Q: What surface of the target does this binder cover?

A: The binder, a nanobody, covers a mostly helical face of a heavy metal transport/detoxification protein from Myxococcota, along with nearby loop and strand residues. All structures and binding changes here are computed predictions, not observations.

Q: Here are the starting sequences, each numbered sequentially rather than by an antibody scheme.

Target: MCTTNERREITLDVQGMTCAICAQRVSGALRAVDGVLEVQVQVREGRATVSHSGASTDALIHALERVGYTAAQAA

Binder: QVQLQESGGGLVQAGGSLRLSCAVSGSTSSVLLTGWYRQAPGKQREFVASILSDGFPFYRDSVKGRFTISRDNAKNTVYLQMNSLKPEDTAVYYCNAEAASPYDPYDTVKYWGQGTQVTVSS

The two are predicted to dock like this:
Amino acid sequence: MCTTNERREITLDVQGMTCAICAQRVSGALRAVDGVLEVQVQVREGRATVSHSGASTDALIHALERVGYTAAQAA
Amino acid sequence: QVQLQESGGGLVQAGGSLRLSCAVSGSTSSVLLTGWYRQAPGKQREFVASILSDGFPFYRDSVKGRFTISRDNAKNTVYLQMNSLKPEDTAVYYCNAEAASPYDPYDTVKYWGQGTQVTVSS
């Protein structure tokens, strides 16, 4: 039974990912946010899946904007 | 295939500095992102810093201003300069690389080093 931070998952729709380098820039920016544990980027779907413990959705979106990508939480 | 070898760890007093090196060998032209993670006993591995093949760096907020990541393309080596070290920086530091997959242009393969111990005494 895990007694520390609850692990959560959030999926972001990411605009403008058109190449393999895009995936690395997106992944690098998201991983730098406090609380992020793992990032998977699906370039073809325009999505990033983030496993985290306490990371803010707004911080994730802001980190992507700082590297040139518009994102929103997926529905 | 990509191989990673860390070096430069050690014991240092708080306020001190260390420079970690990650020598990258093998299919180095496929490497898109190289960086550092750390893991203290009883804690999850956490991101520290990374650098894209074009030189753009990313830093965990808690290390910004104290740590600097850089790369030397001639030596295929990535460095982490750690200044103003604190006891909470004590951990095993792992080099990580993400390289382009030869089978899917949108996938990457992750590689890890064996780790180097950094101990910061109070």

Each mutant is compared with the parent, the best design so far. In the binder's CDR3, Thr108 rests against target Gln24. Does Thr108Ser give better predicted affinity?

A: No, about equal, so the parent stays. Serine hydrogen-bonds to Gln24, which may offset the loss of threonine's methyl group.

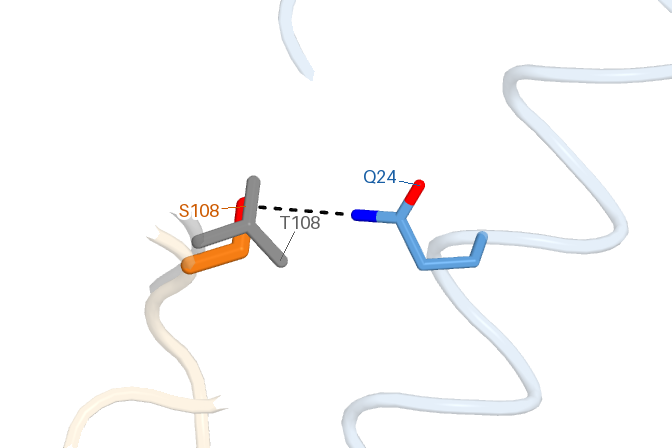
Thr108Ser beside target Gln24, with the old side chain gray, the new one orange and target residues blue. The close-ups each come from a single predicted structure, whose polar contacts are dashed; a bond that most other predictions lack is treated as absent in the text.

Q: Tyr106, also in CDR3, lies against target Cys19, Val43 and Arg44. Is modelled binding enhanced by Tyr106Glu?

A: No, it is diminished. Glutamate only grazes Val43 and Arg44, although binder Phe56 gains contact with target Arg25. A charge complementary to Arg44 apparently cannot replace the ring's broad surface.

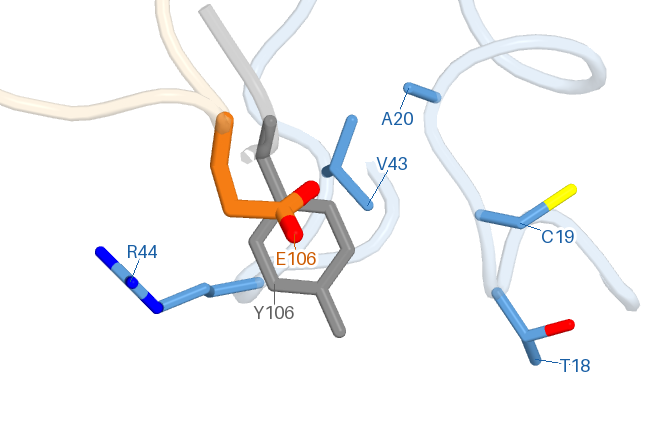
Tyr106Glu with target Cys19, Val43 and Arg44.

Q: Leu52 in CDR2 touches target Gln24 and Arg25. How does predicted affinity change with Leu52Asp?

A: It falls. The mutant has no reliably predicted placement, so its contacts are unknown. Aspartate may be costly to shield from water, and binder Asp54 already pairs with Arg25.

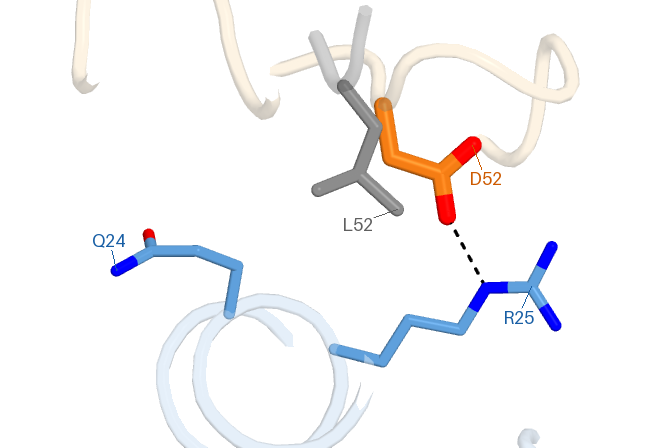
Leu52Asp with target Gln24 and Arg25.

Q: Leu32 in CDR1 also meets target Gln24. Is Leu32Phe expected to bind better than the parent?

A: No, worse. Phenylalanine still lies against Gln24 and finds no new partner. The contacts do not explain the loss, though the ring may crowd this spot.

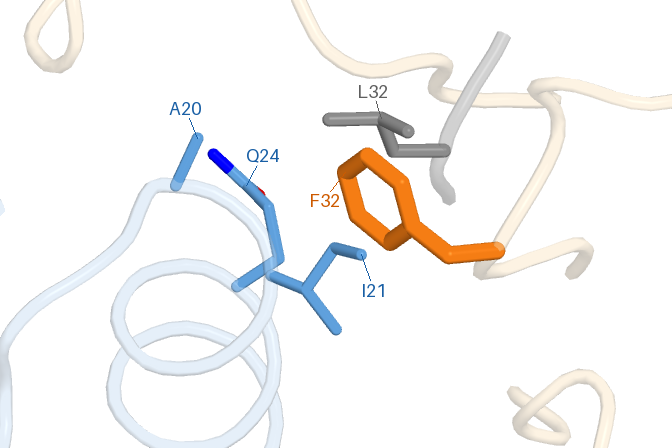
Leu32Phe with target Ala20, Ile21 and Gln24.

Q: Back at Tyr106, which covers target Cys19, Val43 and Arg44, does Tyr106Arg enhance predicted binding?

A: No, it weakens it. Arginine reaches Val43 and Arg44 but loses Cys19 and brings positive charge close to Arg44. Since both charges fare poorly, the aromatic ring is probably what suits this patch.

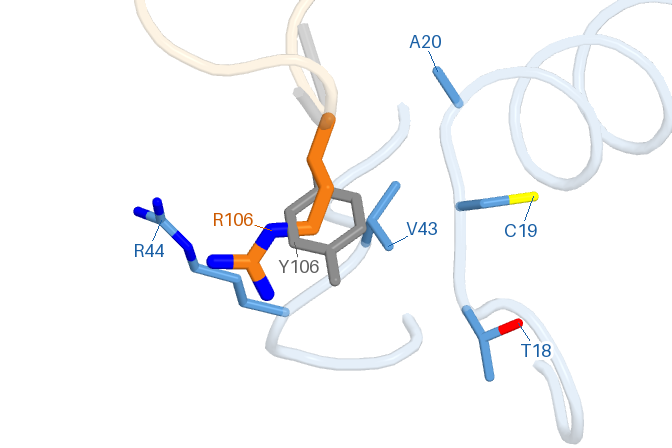
Tyr106Arg with target Cys19, Val43 and Arg44.

Q: What happens to predicted affinity when Leu32Gly removes the side chain that leans on target Gln24?

A: It rises, and this mutant becomes the parent. Gly32 hydrogen-bonds to Gln24 through its backbone. Binder Leu33 gains contact with target Gly28, Phe58 with Val67, and Glu98 forms a hydrogen bond to Ser27. Meanwhile Leu52 leaves Gln24 and Phe58 leaves Arg25. Removing bulk seems to let the binder settle differently against the helix.

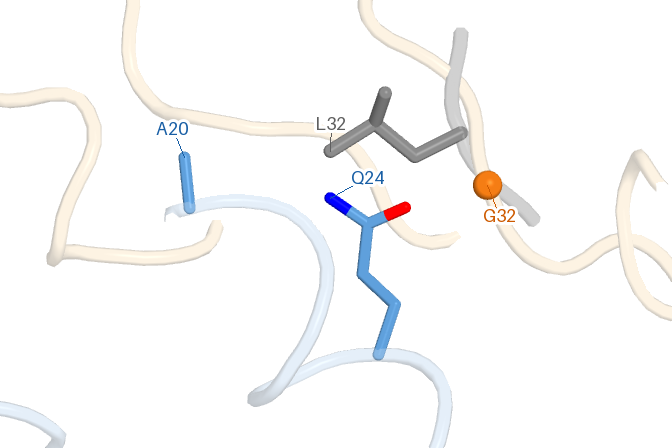
Leu32Gly with target Ala20 and Gln24.

Q: In CDR2, Phe56 touches target Val67, and Phe58 covers Gly28, Ala29 and Val67. Lys110 in CDR3 pairs with target Glu38 but sits near the like-charged Arg31. Do Phe56Leu, Phe58Leu and Lys110Asn together improve computed affinity?

A: No, it is poorer. Leu56 only brushes Arg25 and Val67, Leu58 keeps just Gly28, and Asn110 hardly reaches Arg31. Binder Arg60 gains a salt bridge to target Asp34. Thinner hydrophobic coverage is a plausible cause, but no single substitution can be blamed.

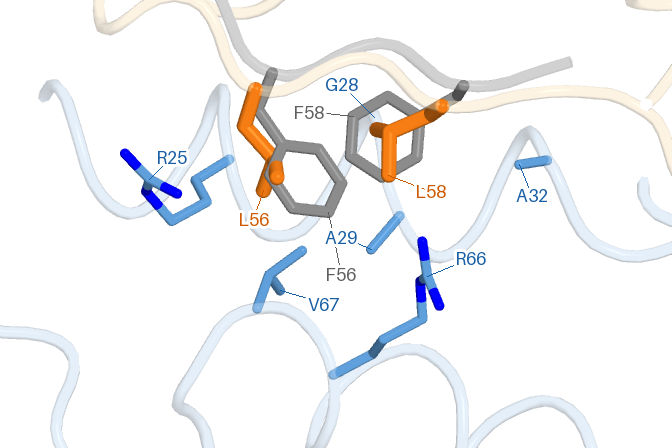
Phe58Leu and Phe56Leu with target Arg25, Gly28, Ala29 and Val67.

Q: Gly32 makes a backbone hydrogen bond to target Gln24. Is binding predicted to be enhanced by Gly32Ile?

A: No, it is greatly diminished. Isoleucine presses against Ala20 and Gln24, the backbone bond disappears, and the neighboring contacts largely revert to their starting pattern. With leucine, phenylalanine and isoleucine all behind glycine, bulk here probably obstructs the better fit.

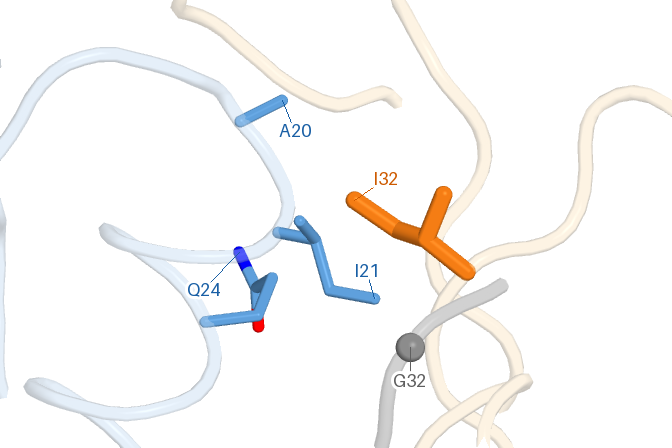
Gly32Ile with target Ala20, Ile21 and Gln24.

Q: Leu33 in CDR1 sits on target Gly28. In CDR3, Glu98 hydrogen-bonds to Ser27 and forms a salt bridge with Arg31, while Ala99 grazes Gln24. How does predicted affinity respond to Leu33Phe, Glu98Leu and Ala99Val?

A: It falls sharply, and the binder's position becomes uncertain. Larger side chains at 33 and 99 might crowd the helix, but the three effects cannot be separated.

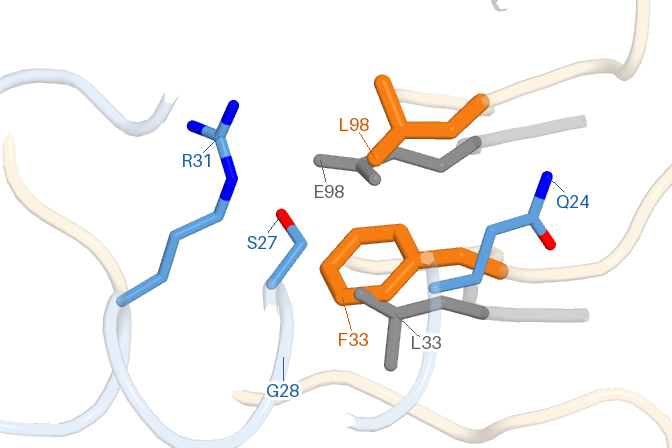
Leu33Phe and Glu98Leu with target Gln24, Ser27, Gly28 and Arg31.

Q: Phe58 spans target Gly28, Ala29 and Val67. Does Phe58Arg give better modelled affinity than the parent has?

A: No, far poorer, and no dependable bound arrangement emerges. Those nonpolar residues offer a charge nothing to pair with, and target Arg25 is nearby, so a flat hydrophobic ring likely suits them much better.

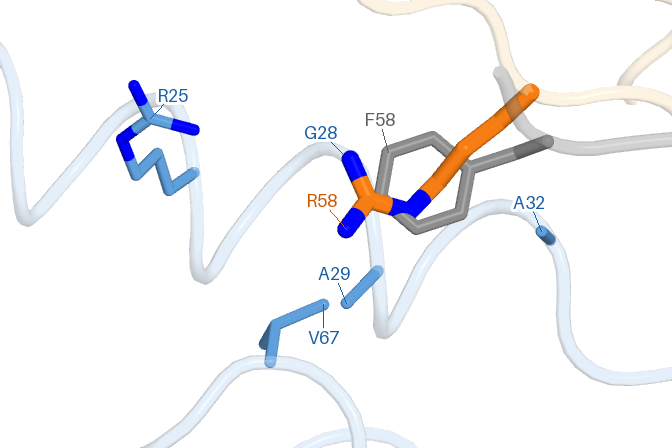
Phe58Arg with target Arg25, Gly28, Ala29 and Val67.

Q: Lys110 has its salt bridge to target Glu38 and its close approach to Arg31. Does Lys110Leu enhance predicted binding?

A: Yes, and the substitution is carried forward. Leucine nestles against Arg31, and binder Glu98 gains contact with Gln24. Arginine's stem offers nonpolar surface, so touching it without charge repulsion apparently outweighs the lost salt bridge.

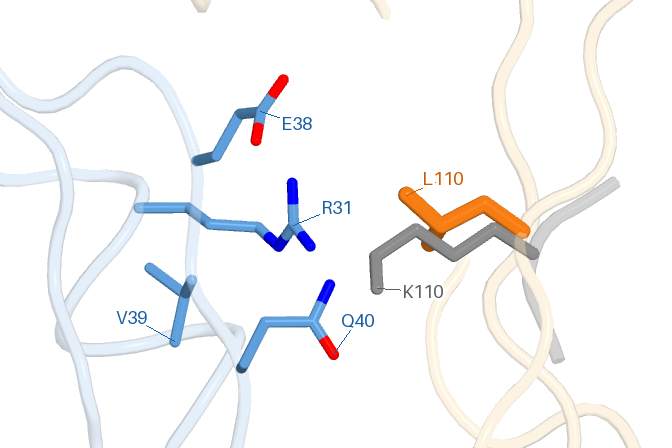
Lys110Leu with target Arg31 and Glu38.

Q: Phe56 contacts target Val67, and Glu98 engages Gln24, Ser27 and Arg31. Val109 in CDR3 has no lasting target contact. What do Phe56Leu, Glu98Leu and Val109Thr do to predicted affinity?

A: It rises, and all three enter the parent. Leu98 lies against Gln24 without glutamate's polar bonds, Leu56 skims Arg25 and Val67, and Thr109 stays off the target. Binder Leu33 gains Ser27 and Tyr106 gains Ala20, while Phe58 loses a contact with Ala32.

Burying leucine may cost less than burying glutamate, but no mutant isolates that effect. Both leucine substitutions appeared earlier in losing combinations, so a group's result is no verdict on each member.

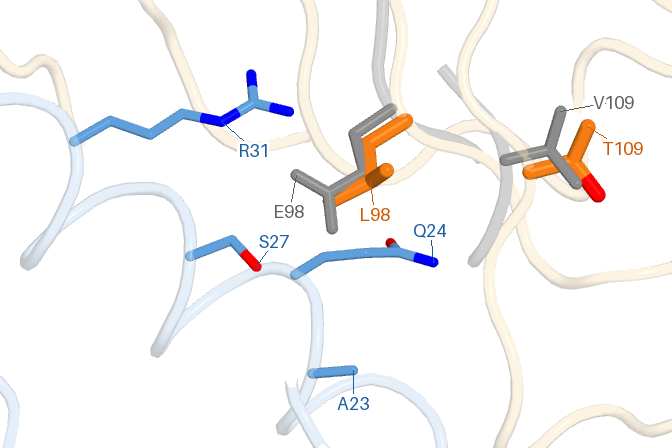
Glu98Leu and Val109Thr with target Gln24, Ser27 and Arg31.

Q: Val31 in CDR1 makes no persistent contact with the target. Is Val31Ile expected to improve affinity?

A: No, affinity is predicted to be poorer. Isoleucine just reaches Gln24 and Phe58 regains Ala32, but Leu33 loses Ser27, and binder Asn96 loses its hydrogen bond to Arg31. The extra bulk may nudge the binder out of its fit.

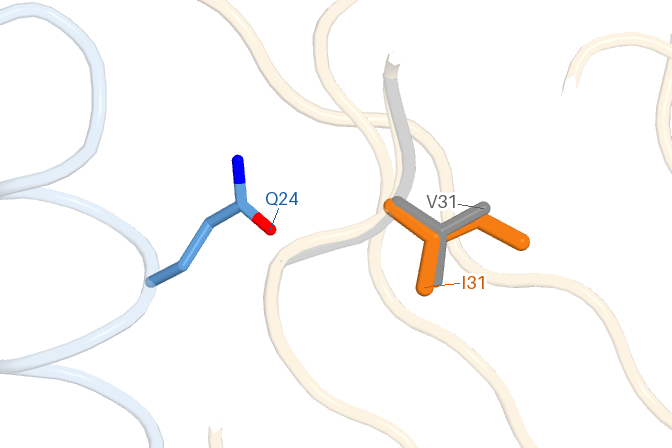
Val31Ile beside target Gln24.

Q: Ser53 in CDR2 likewise has no regular partner on the target. Is computed binding enhanced by Ser53Val?

A: No, it is essentially unaltered, and the parent stays. Valine only brushes Ile21, probably too lightly to matter.

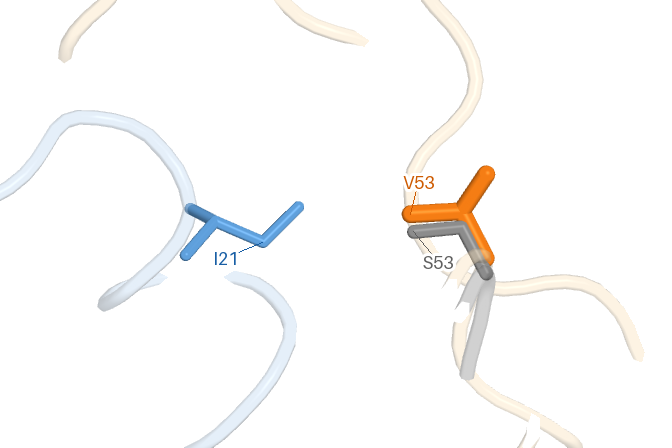
Ser53Val beside target Ile21.

Q: Asn96 in CDR3 hydrogen-bonds to target Arg31, Ala99 grazes Gln24, and Ser53 remains free. How does predicted affinity change with Ser53Val, Asn96Ser and Ala99Ser together?

A: It falls. Ser96 and Val53 make no stable target contact, and Ser99 still grazes Gln24. Binder Ser30 gains a backbone hydrogen bond to Gln24 and Phe58 regains Ala32, but Leu33 loses Ser27. Ser53Val alone changes little, so suspicion falls on the other two, particularly the shorter Ser96 missing Arg31.

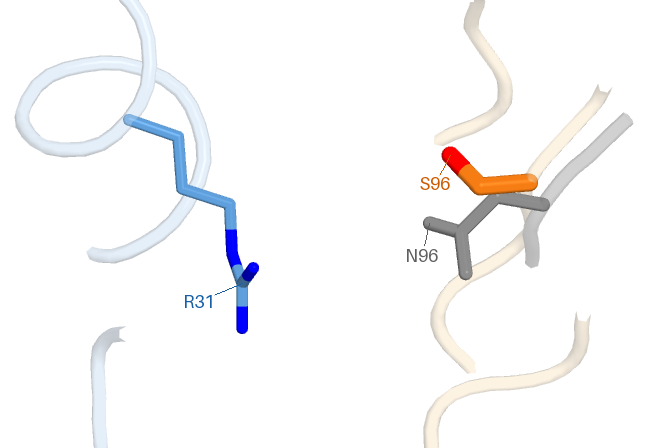
Asn96Ser beside target Arg31.

Q: Thr108 now lightly touches target Ala23 and Gln24. Does Thr108Ile give better predicted affinity?

A: No, poorer. Isoleucine makes fuller contact with Ala20, Ala23 and Gln24, while Leu33 gains a backbone hydrogen bond to Gln24 and loses Ser27. Given the earlier tolerance of serine, a small polar residue seems to fit better here, even though it touches less.

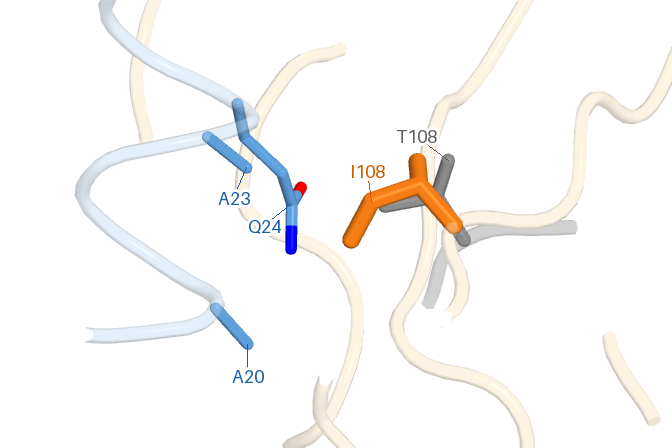
Thr108Ile with target Ala20, Ala23 and Gln24.

Q: Leu56 skims target Arg25 and Val67, Leu98 rests on Gln24, and Ala100 in CDR3 grazes Gln24. Is modelled binding enhanced by Leu56Phe, Leu98Asp and Ala100Glu?

A: No, it is greatly diminished. Asp98 forms a salt bridge with Arg31 and a backbone hydrogen bond to Gln24, Glu100 meets Ala20, and Phe56 only brushes Arg25. Leu33 loses Ser27, and Tyr106 loses Ala20. Drawing two carboxylates out of water may cost more than the new bonds return, though the substitutions are not separated.

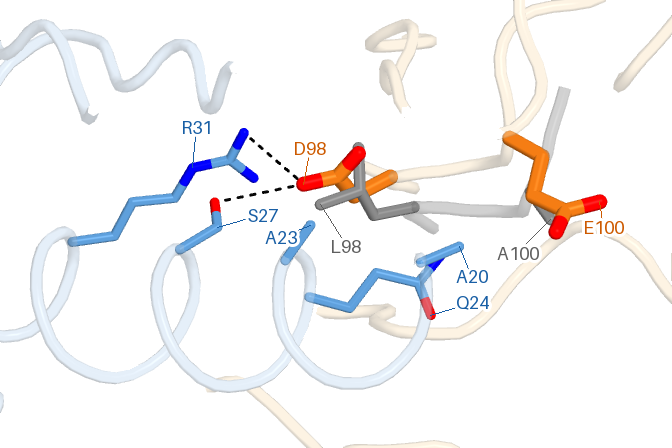
Leu98Asp and Ala100Glu with target Ala20, Gln24 and Arg31.

Q: Which design is best overall?

A: The one carrying Leu32Gly, Phe56Leu, Glu98Leu, Val109Thr and Lys110Leu. It is predicted to bind far better than the starting nanobody, with a confidently modelled interface.

Final binder: QVQLQESGGGLVQAGGSLRLSCAVSGSTSSVGLTGWYRQAPGKQREFVASILSDGLPFYRDSVKGRFTISRDNAKNTVYLQMNSLKPEDTAVYYCNALAASPYDPYDTTLYWGQGTQVTVSS

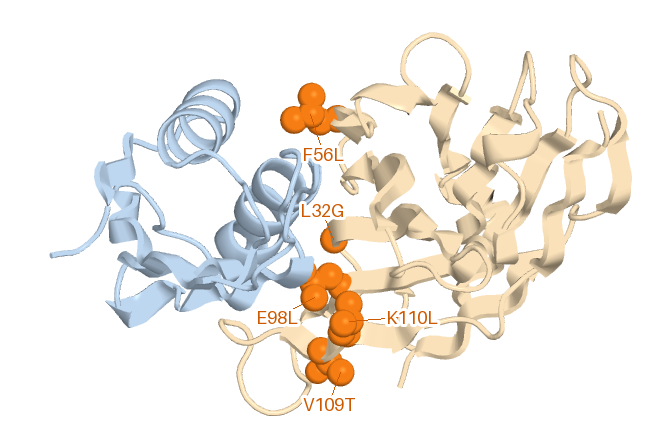
The whole final complex, with the target pale blue, the binder pale orange and side chains that differ from the start as orange spheres.

Q: What does this target want from a binder?

A: The predictions favor close, largely nonpolar coverage of the helix from target Gln24 to Ala32. Binder Leu33, Leu52 and Leu98 gather around Gln24, and framework Phe47 covers Arg31 and Ala32. Aromatic rings suit position 58, over Gly28, Ala29 and Val67, and position 106, over Cys19, Ala20, Val43 and Arg44. The target's arginines take polar partners: Asp54 for Arg25, Asp104 for Arg44 and Asn96 for Arg31, though none is tested alone.

The predictions also favor glycine at binder position 32, a small polar residue at 108, and leucine over lysine at 110. They weigh against added bulk at 31, 32 and 108, and against the charged replacements tried at 52, 58 and 106. An extra contact or salt bridge is a poor guide unless the surrounding fit survives.